# Designing a minibinder for an EcoRII C-terminal domain protein

The target is a bacterial type II restriction endonuclease EcoRII C-terminal domain-containing protein.

Target sequence: MEVDNWVKTKDGWLIGISCKRTLRERWKQVSSADSTNLSKFKIKYIYHIITYDEDLSDDKLTLLGGQRHIFFLPDNSRRLEYARNHVGLKDYVKPISELIILLKTEVK

Starting binder: MEDIKALLEALKRIAQQLGKMIEEAEEEAEEEPAGDGKDKERLLMDLEQFKQLKKQITEEIDVLAKE

This is the structural model for those sequences.
């Protein structure tokens, strides 16, 4: 899995930050980063910043979200609104405006 | 200390990557024929949010650099 941005948290774990326009054909490579593999390398989460979110289906959110991936979507995105109103999906998405404060909290 | 430095470097790289993503998406939207439909409109709306994120990241970089 190709993640170019890494932040070390105060707990000594890592957060990987992926900036991509879409998941498209890369989602299979991303899905191989399951929670067991993340824990082996002391990776707490993989954060995804995606500009084109129509490729982010409920199945992809469920699969990857259950493996400690979090998707940051535009605050006014219909996809974000939809997912935040569904119990099985809401924990896996966050508004982009929360990204900086979350990273600061994890580092400090 | 080093944790803040690492955050600063990550933010700089993310701002760079966002800038590239925004430029590429804008070029794609300009090159689309008139029949691109609603995907183009949605992309342009989402790009404004990512421009705001990049601006916020740049401002946070300046704040952290003064510490």
């Amino acid at each position: 899995m190709e993640v170019d941005n890494w932040v070390k948290t105060k707990d000594g774990w890592l957060i990987g930050i992926s900036c991509k326009r879409t998941l498209r054909e890369r989602w299979k490579q991303v899905s191989s980063a399951d929670s067991t593999n993340l824990s082996k390398f002391k990776i707490k989460y993989i954060y995804h910043i995606i500009t084109y979110d129509e490729d982010l289906s409920d199945d992809k959110l469920t699969l990857l979200g259950g493996q400690r991936h979090i998707f940051f979507l535009p605050d006014n995105s219909r996809r974000l609104e939809y997912a935040r109103n569904h119990v099985g999906l809401k924990d896996y998405v966050k508004p982009i405006s929360e990204l900086i404060i979350l990273l600061k909290t994890e580092v400090k | 200390m080093e944790d803040i430095k690492a955050l600063l470097e990550a933010l700089k790289r993310i701002a760079q990557q966002l800038g590239k993503m925004i430029e590429e998406a804008e070029e794609e939207a300009e090159e689309e024929p008139a029949g691109d439909g609603k995907d183009k409109e949605r992309l342009l709306m989402d790009l404004e949010q990512f421009k705001q994120l990049k601006k916020q990241i740049t401002e946070e970089i300046d704040v952290l650099a003064k510490e």

All structures and binding effects here are computed predictions, plausible but unmeasured.

## The middle of the two helices

Trial 1 is R42Y+Q49S, on the binder's second helix. Arg42 forms a salt bridge with target Asp53, and Gln49 rests on target Pro74. The pair is predicted to be neutral, so the starting binder remains the best design so far. Tyr42 lies against target Arg78 and Ser49 still reaches Pro74, so the new packing may offset the lost bridge.

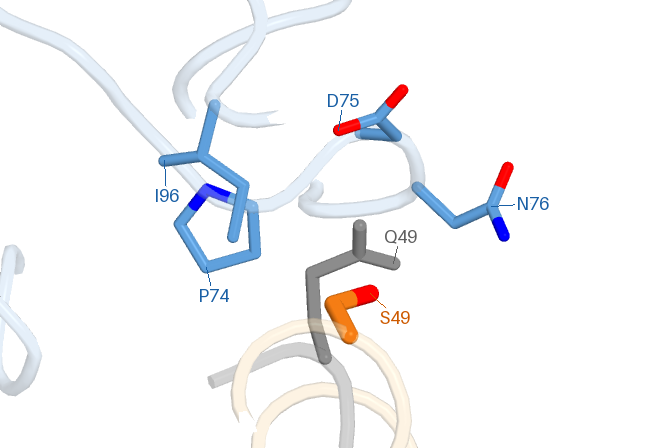
Q49S near target Pro74, Asp75, Asn76 and Ile96, with the old side chain gray, the new one orange and target residues blue. Here and below, any dashes link polar atoms that lie close in one sampled model; the text counts only contacts that most of the models share.

Trial 2 is Q17N+D46M. Gln17, on the first helix, hydrogen-bonds to target Asn5 and touches Cys19, while Asp46 meets target Pro74. This design ranks worse and is dropped. It cannot be placed reliably on the target, so its contacts are unknown. The shorter asparagine may fall short of Asn5, though either swap could be responsible.

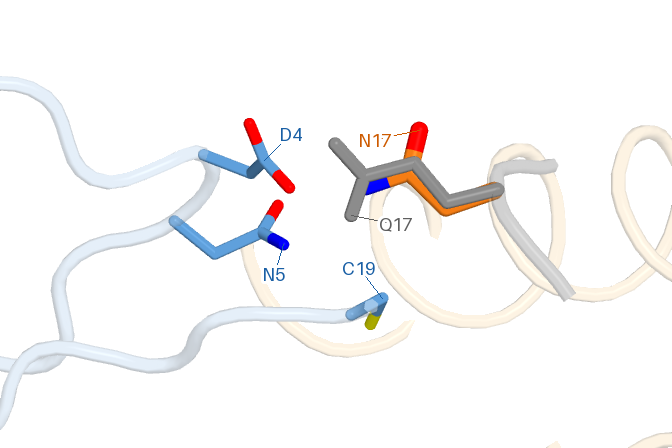
Q17N beside target Asp4, Asn5 and Cys19.

Trial 3, L11F+I14S, alters the first helix, where Leu11 grazes target Leu103 and Ile14 sits against target Asn5 and Ile17. The result is far inferior by the score. No dependable binding arrangement emerges. Serine probably leaves a nonpolar surface uncovered, and phenylalanine may crowd its neighbors.

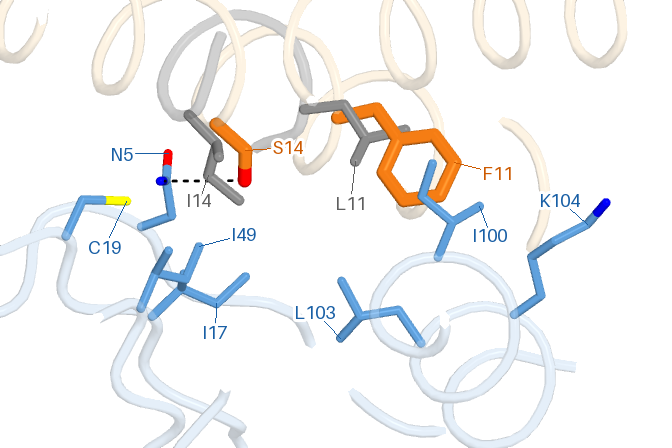
L11F+I14S with target Asn5, Ile17 and Leu103 among the surrounding residues.

Trial 4, Q17I+R42Q, replaces the binder's partners for target Asn5 and Asp53. It is expected to hurt. Ile17 touches target Asp4 and Cys19 but its side chain cannot hydrogen-bond, and Gln42 finds no stable partner. Losing these polar links is the likely cost.

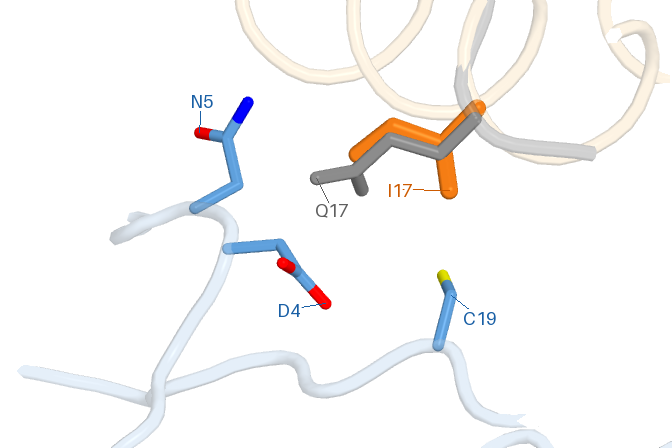
Q17I beside target Asp4, Asn5 and Cys19.

## The central patch and its surroundings

Trial 5 is A25W+F50L. Ala25 only brushes target Arg21, whereas Phe50 nestles among target Ile49, Ile50, Thr51, Pro74 and Ile96. The change is predicted to be deleterious. Trp25 gains packing against Arg21, but Leu50 keeps only Thr51, suggesting that leucine is too small for this largely nonpolar patch.

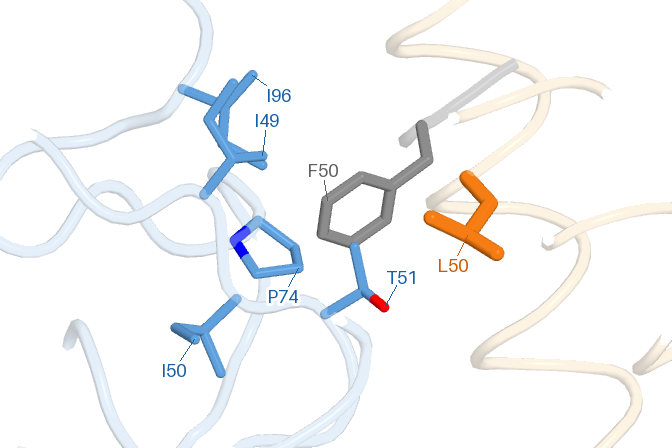
F50L among target Ile49, Ile50, Thr51, Pro74 and Ile96.

Trial 6 is I4K+L18P. Ile4 leans on target Lys108, and Leu18 lightly touches target Ile49. The variant ranks worse. Its position on the target is uncertain, but general chemistry offers two suspects: proline disrupts helices, and Lys4 could repel Lys108.

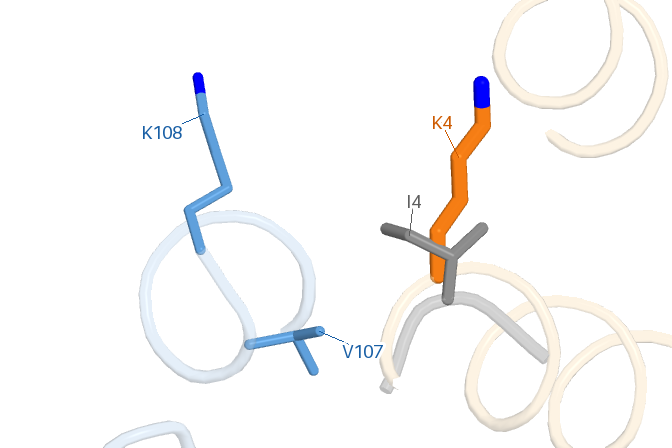
I4K near target Val107 and Lys108.

Trial 7, Q17L+R42N, again replaces the hydrogen bond to target Asn5 and the bridge to target Asp53. It is inferior by the score. Leu17 contacts target Asp4 and Cys19, while Asn42 holds nothing steadily. As in trial 4, nonpolar contact seems a poor substitute for the lost polar links.

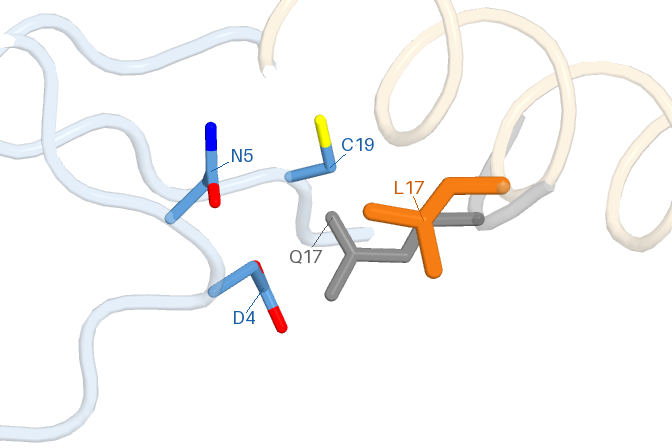
Q17L beside target Asp4, Asn5 and Cys19.

Trial 8, F50Y+E67Q, changes the ring in the central patch and the terminal Glu67, which has no steady partner. The design ranks about the same and is not kept. Tyr50 preserves the ring's contacts and adds a hydrogen bond to the backbone of target Ile50. Gln67 stays free, and binder Leu7 loses target Leu103. Compared with trial 5, this suggests that aromatic bulk matters more than the hydroxyl.

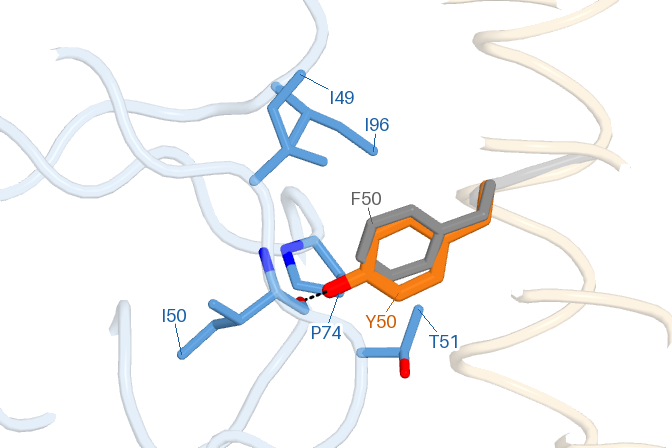
F50Y among target Ile49, Ile50, Thr51, Pro74 and Ile96.

## The target's first strand and the Asp53 side

Trial 9 is D3N+E24D. Asp3 skims target Val107, and Glu24 has no lasting target contact. The pair is predicted to be beneficial and becomes the best design so far. Asn3 rests against target Lys8 and hydrogen-bonds to the backbone of Thr9, plausibly because its amide can donate a hydrogen bond where aspartate cannot. Asp24 stays unengaged and binder Met21 loses target Arg21. Asn3 is the likelier contributor, though it is not tested alone.

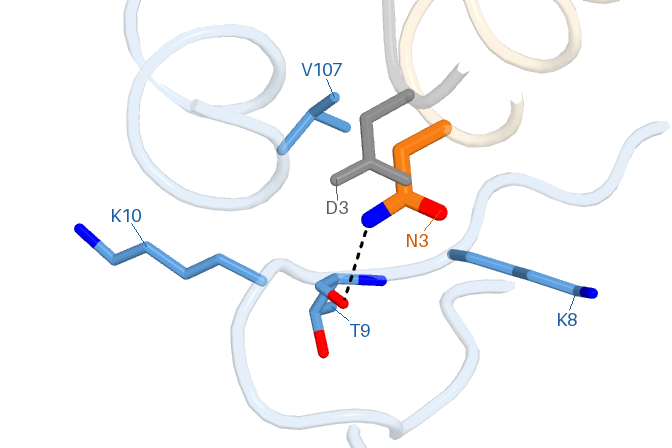
D3N near target Lys8, Thr9, Lys10 and Val107.

Trial 10 is N3H+Q49R. Asn3 holds target Lys8 and Thr9, while Gln49 touches target Pro74 and now hydrogen-bonds to the backbone of Asp75. This ranks far worse. His3 makes only glancing contacts, and Arg49 keeps Pro74 and bridges to target Asp53. The salt bridge apparently cannot repay the lost backbone hydrogen bonds.

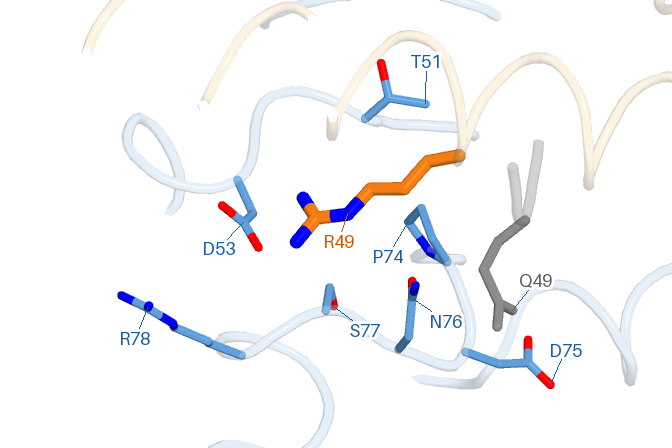
Q49R with target Asp53, Pro74 and Asp75 among its neighbors.

Trial 11 is Q17E+R42F. In the best design so far, Gln17 hydrogen-bonds to target Asp4 and Asn5, and Arg42 sits near the like-charged target Arg78. The swaps are expected to hurt. Phe42 lies against Arg78, but Glu17 loses both hydrogen bonds and brings a negative charge close to Asp4, which probably outweighs any gain.

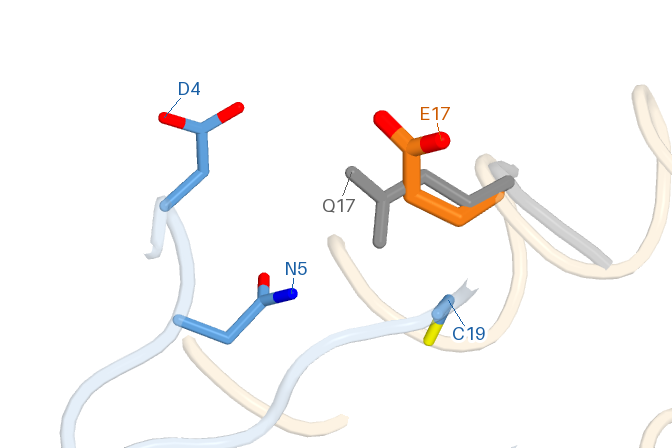
Q17E beside target Asp4, Asn5 and Cys19.

Trial 12 is A6M+R42Y. Ala6 scarcely reaches target Trp6 and Val7, and Arg42 still faces target Arg78. Superior by the score, this becomes the best design so far. Met6 extends onto Trp6 and Val7, and Tyr42 replaces likely repulsion with packing against Arg78, although binder Gln17 loses its bond to target Asp4. Either swap may contribute: the neutral trial that included R42Y had a different partner swap and background.

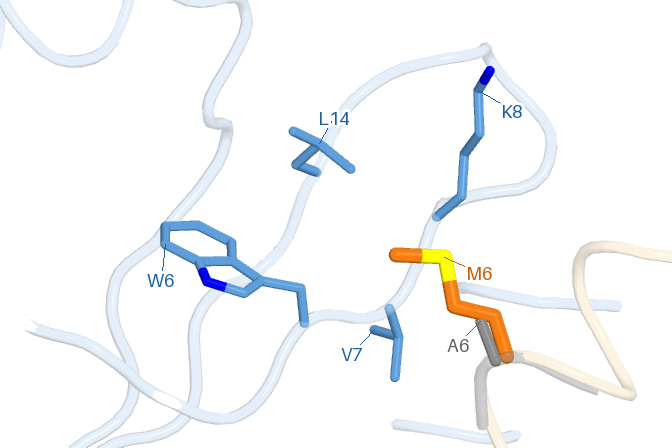
A6M near target Trp6, Val7, Lys8 and Leu14.

## The binder's ends and the Arg78 loop

Trial 13 is L7K+L64F. Leu7 sits among target Val7, Leu103 and Val107, while Leu64 just brushes target Lys108. The pair is predicted to be strongly deleterious. No reliable placement is found. Burying a charged lysine among nonpolar side chains is a likely cause, though Phe64 cannot be excluded.

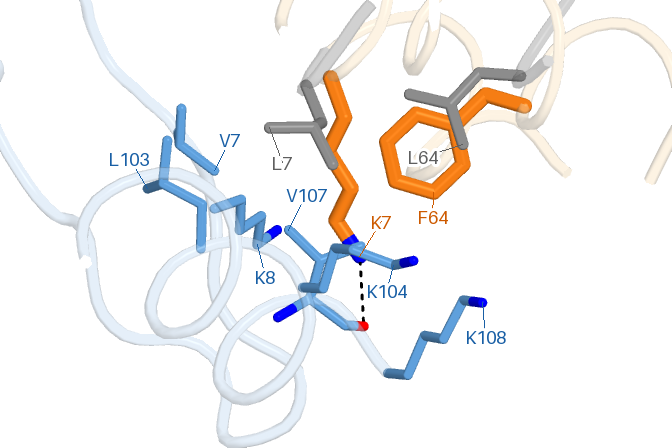
L7K+L64F near target Val7, Leu103, Val107 and Lys108.

Trial 14 is D39E+D46T. Asp39 has no steady partner, and Asp46 touches target Pro74 while lying near the negative target Asp53. The design ranks better and takes over as the best design so far. The longer Glu39 forms a salt bridge with target Arg78, and Thr46 keeps Pro74 without the like-charge clash. Binder Tyr42 gains hydrogen bonds to Asp53 and the Arg78 backbone, and binder Arg13 gains one to target Asn5, though Phe50 loses target Ile50. Better charge matching probably explains the gain.

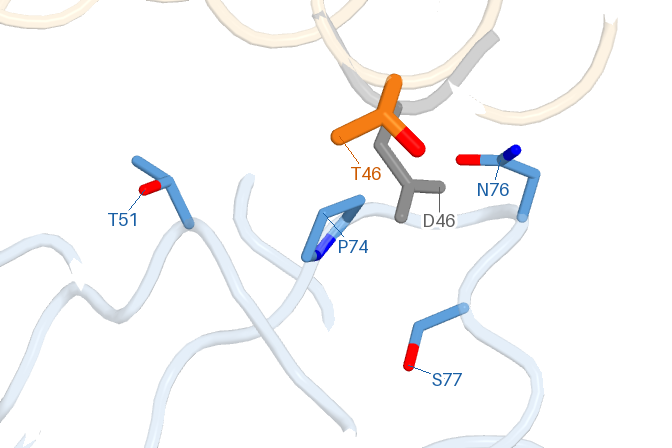
D46T near target Thr51, Pro74, Asn76 and Ser77.

## Along the target's last helix and beside Cys19

Trial 15 is L53S+I57L. Leu53 covers target Ile96 and Leu99, and Ile57 meets target Ile100. The outcome is inferior by the score. Leu57 retains Ile100, but Ser53 reaches only Ile96, so the small polar side chain probably leaves this greasy surface underfilled.

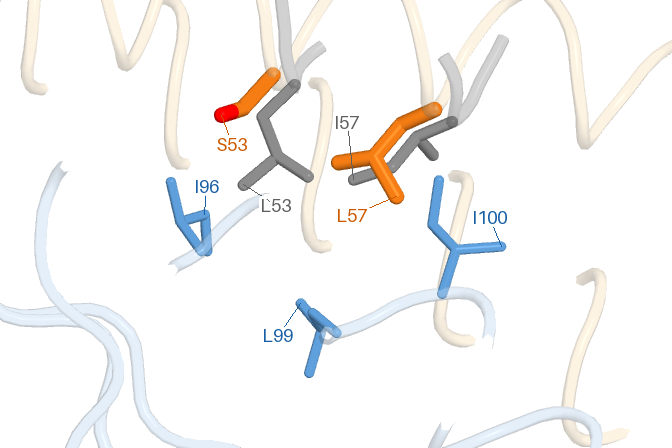
L53S+I57L against target Ile96, Leu99 and Ile100.

Trial 16 is L18K+Q56K. Leu18 and Gln56 make only faint contact with target Ile49 and Ile100, respectively. The swaps are expected to hurt considerably. Lys18 touches target Cys19 and Ile49 and hydrogen-bonds to Thr51, while Lys56 lies on Ile100. Meanwhile, binder Arg13 and Ile14 lose target Asn5, and Met21 loses Cys19. Despite the new contacts, charges beside nonpolar surfaces may be costly and may shift the first helix.

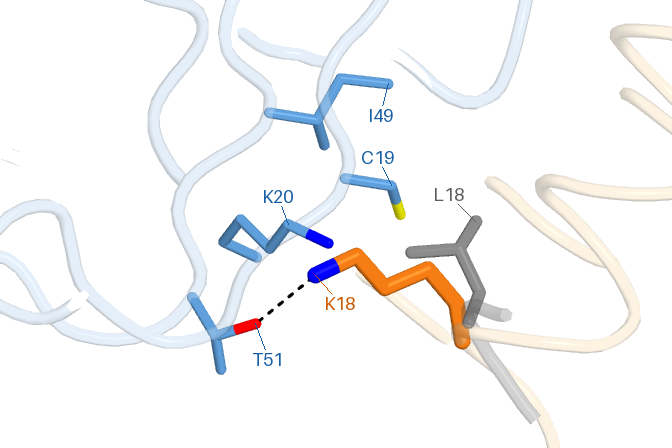
L18K near target Cys19, Lys20, Ile49 and Thr51.

## What this target wants from a binder

The best design overall comes from trial 14 and carries D3N+A6M+E24D+D39E+R42Y+D46T. It ranks far better than the start, with a confidently predicted interface.

Final binder: MENIKMLLEALKRIAQQLGKMIEDAEEEAEEEPAGDGKEKEYLLMTLEQFKQLKKQITEEIDVLAKE

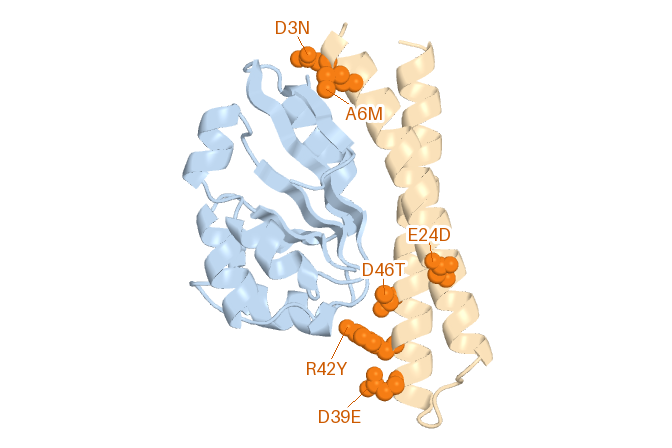
The final complex, with the target pale blue, the binder pale orange and side chains that differ from the start as orange spheres.

Because the swaps come in pairs, individual preferences are inferences. The predictions favor a nonpolar core: an aromatic ring at binder position 50 against target Ile49, Pro74 and Ile96, supported by Leu7, Ile14, Met21, Leu53 and Ile57. Methionine at position 6 extends that packing to target Trp6 and Val7.

Around the core, they favor neutral amides at binder positions 3 and 17, for the target's Thr9 backbone and Asn5. Near target Asp53 and Arg78, they favor Glu39, Tyr42 and an uncharged Thr46. Binder Glu28, Glu60 and Glu67 add modelled salt bridges to target Arg21, Lys104 and Lys108, although the last appears dispensable.

They disfavor shrinking core side chains, putting lysine against nonpolar patches, introducing proline into a helix, and placing acids beside target Asp4 or Asp53. Added contacts are not expected to help when established ones are lost in exchange.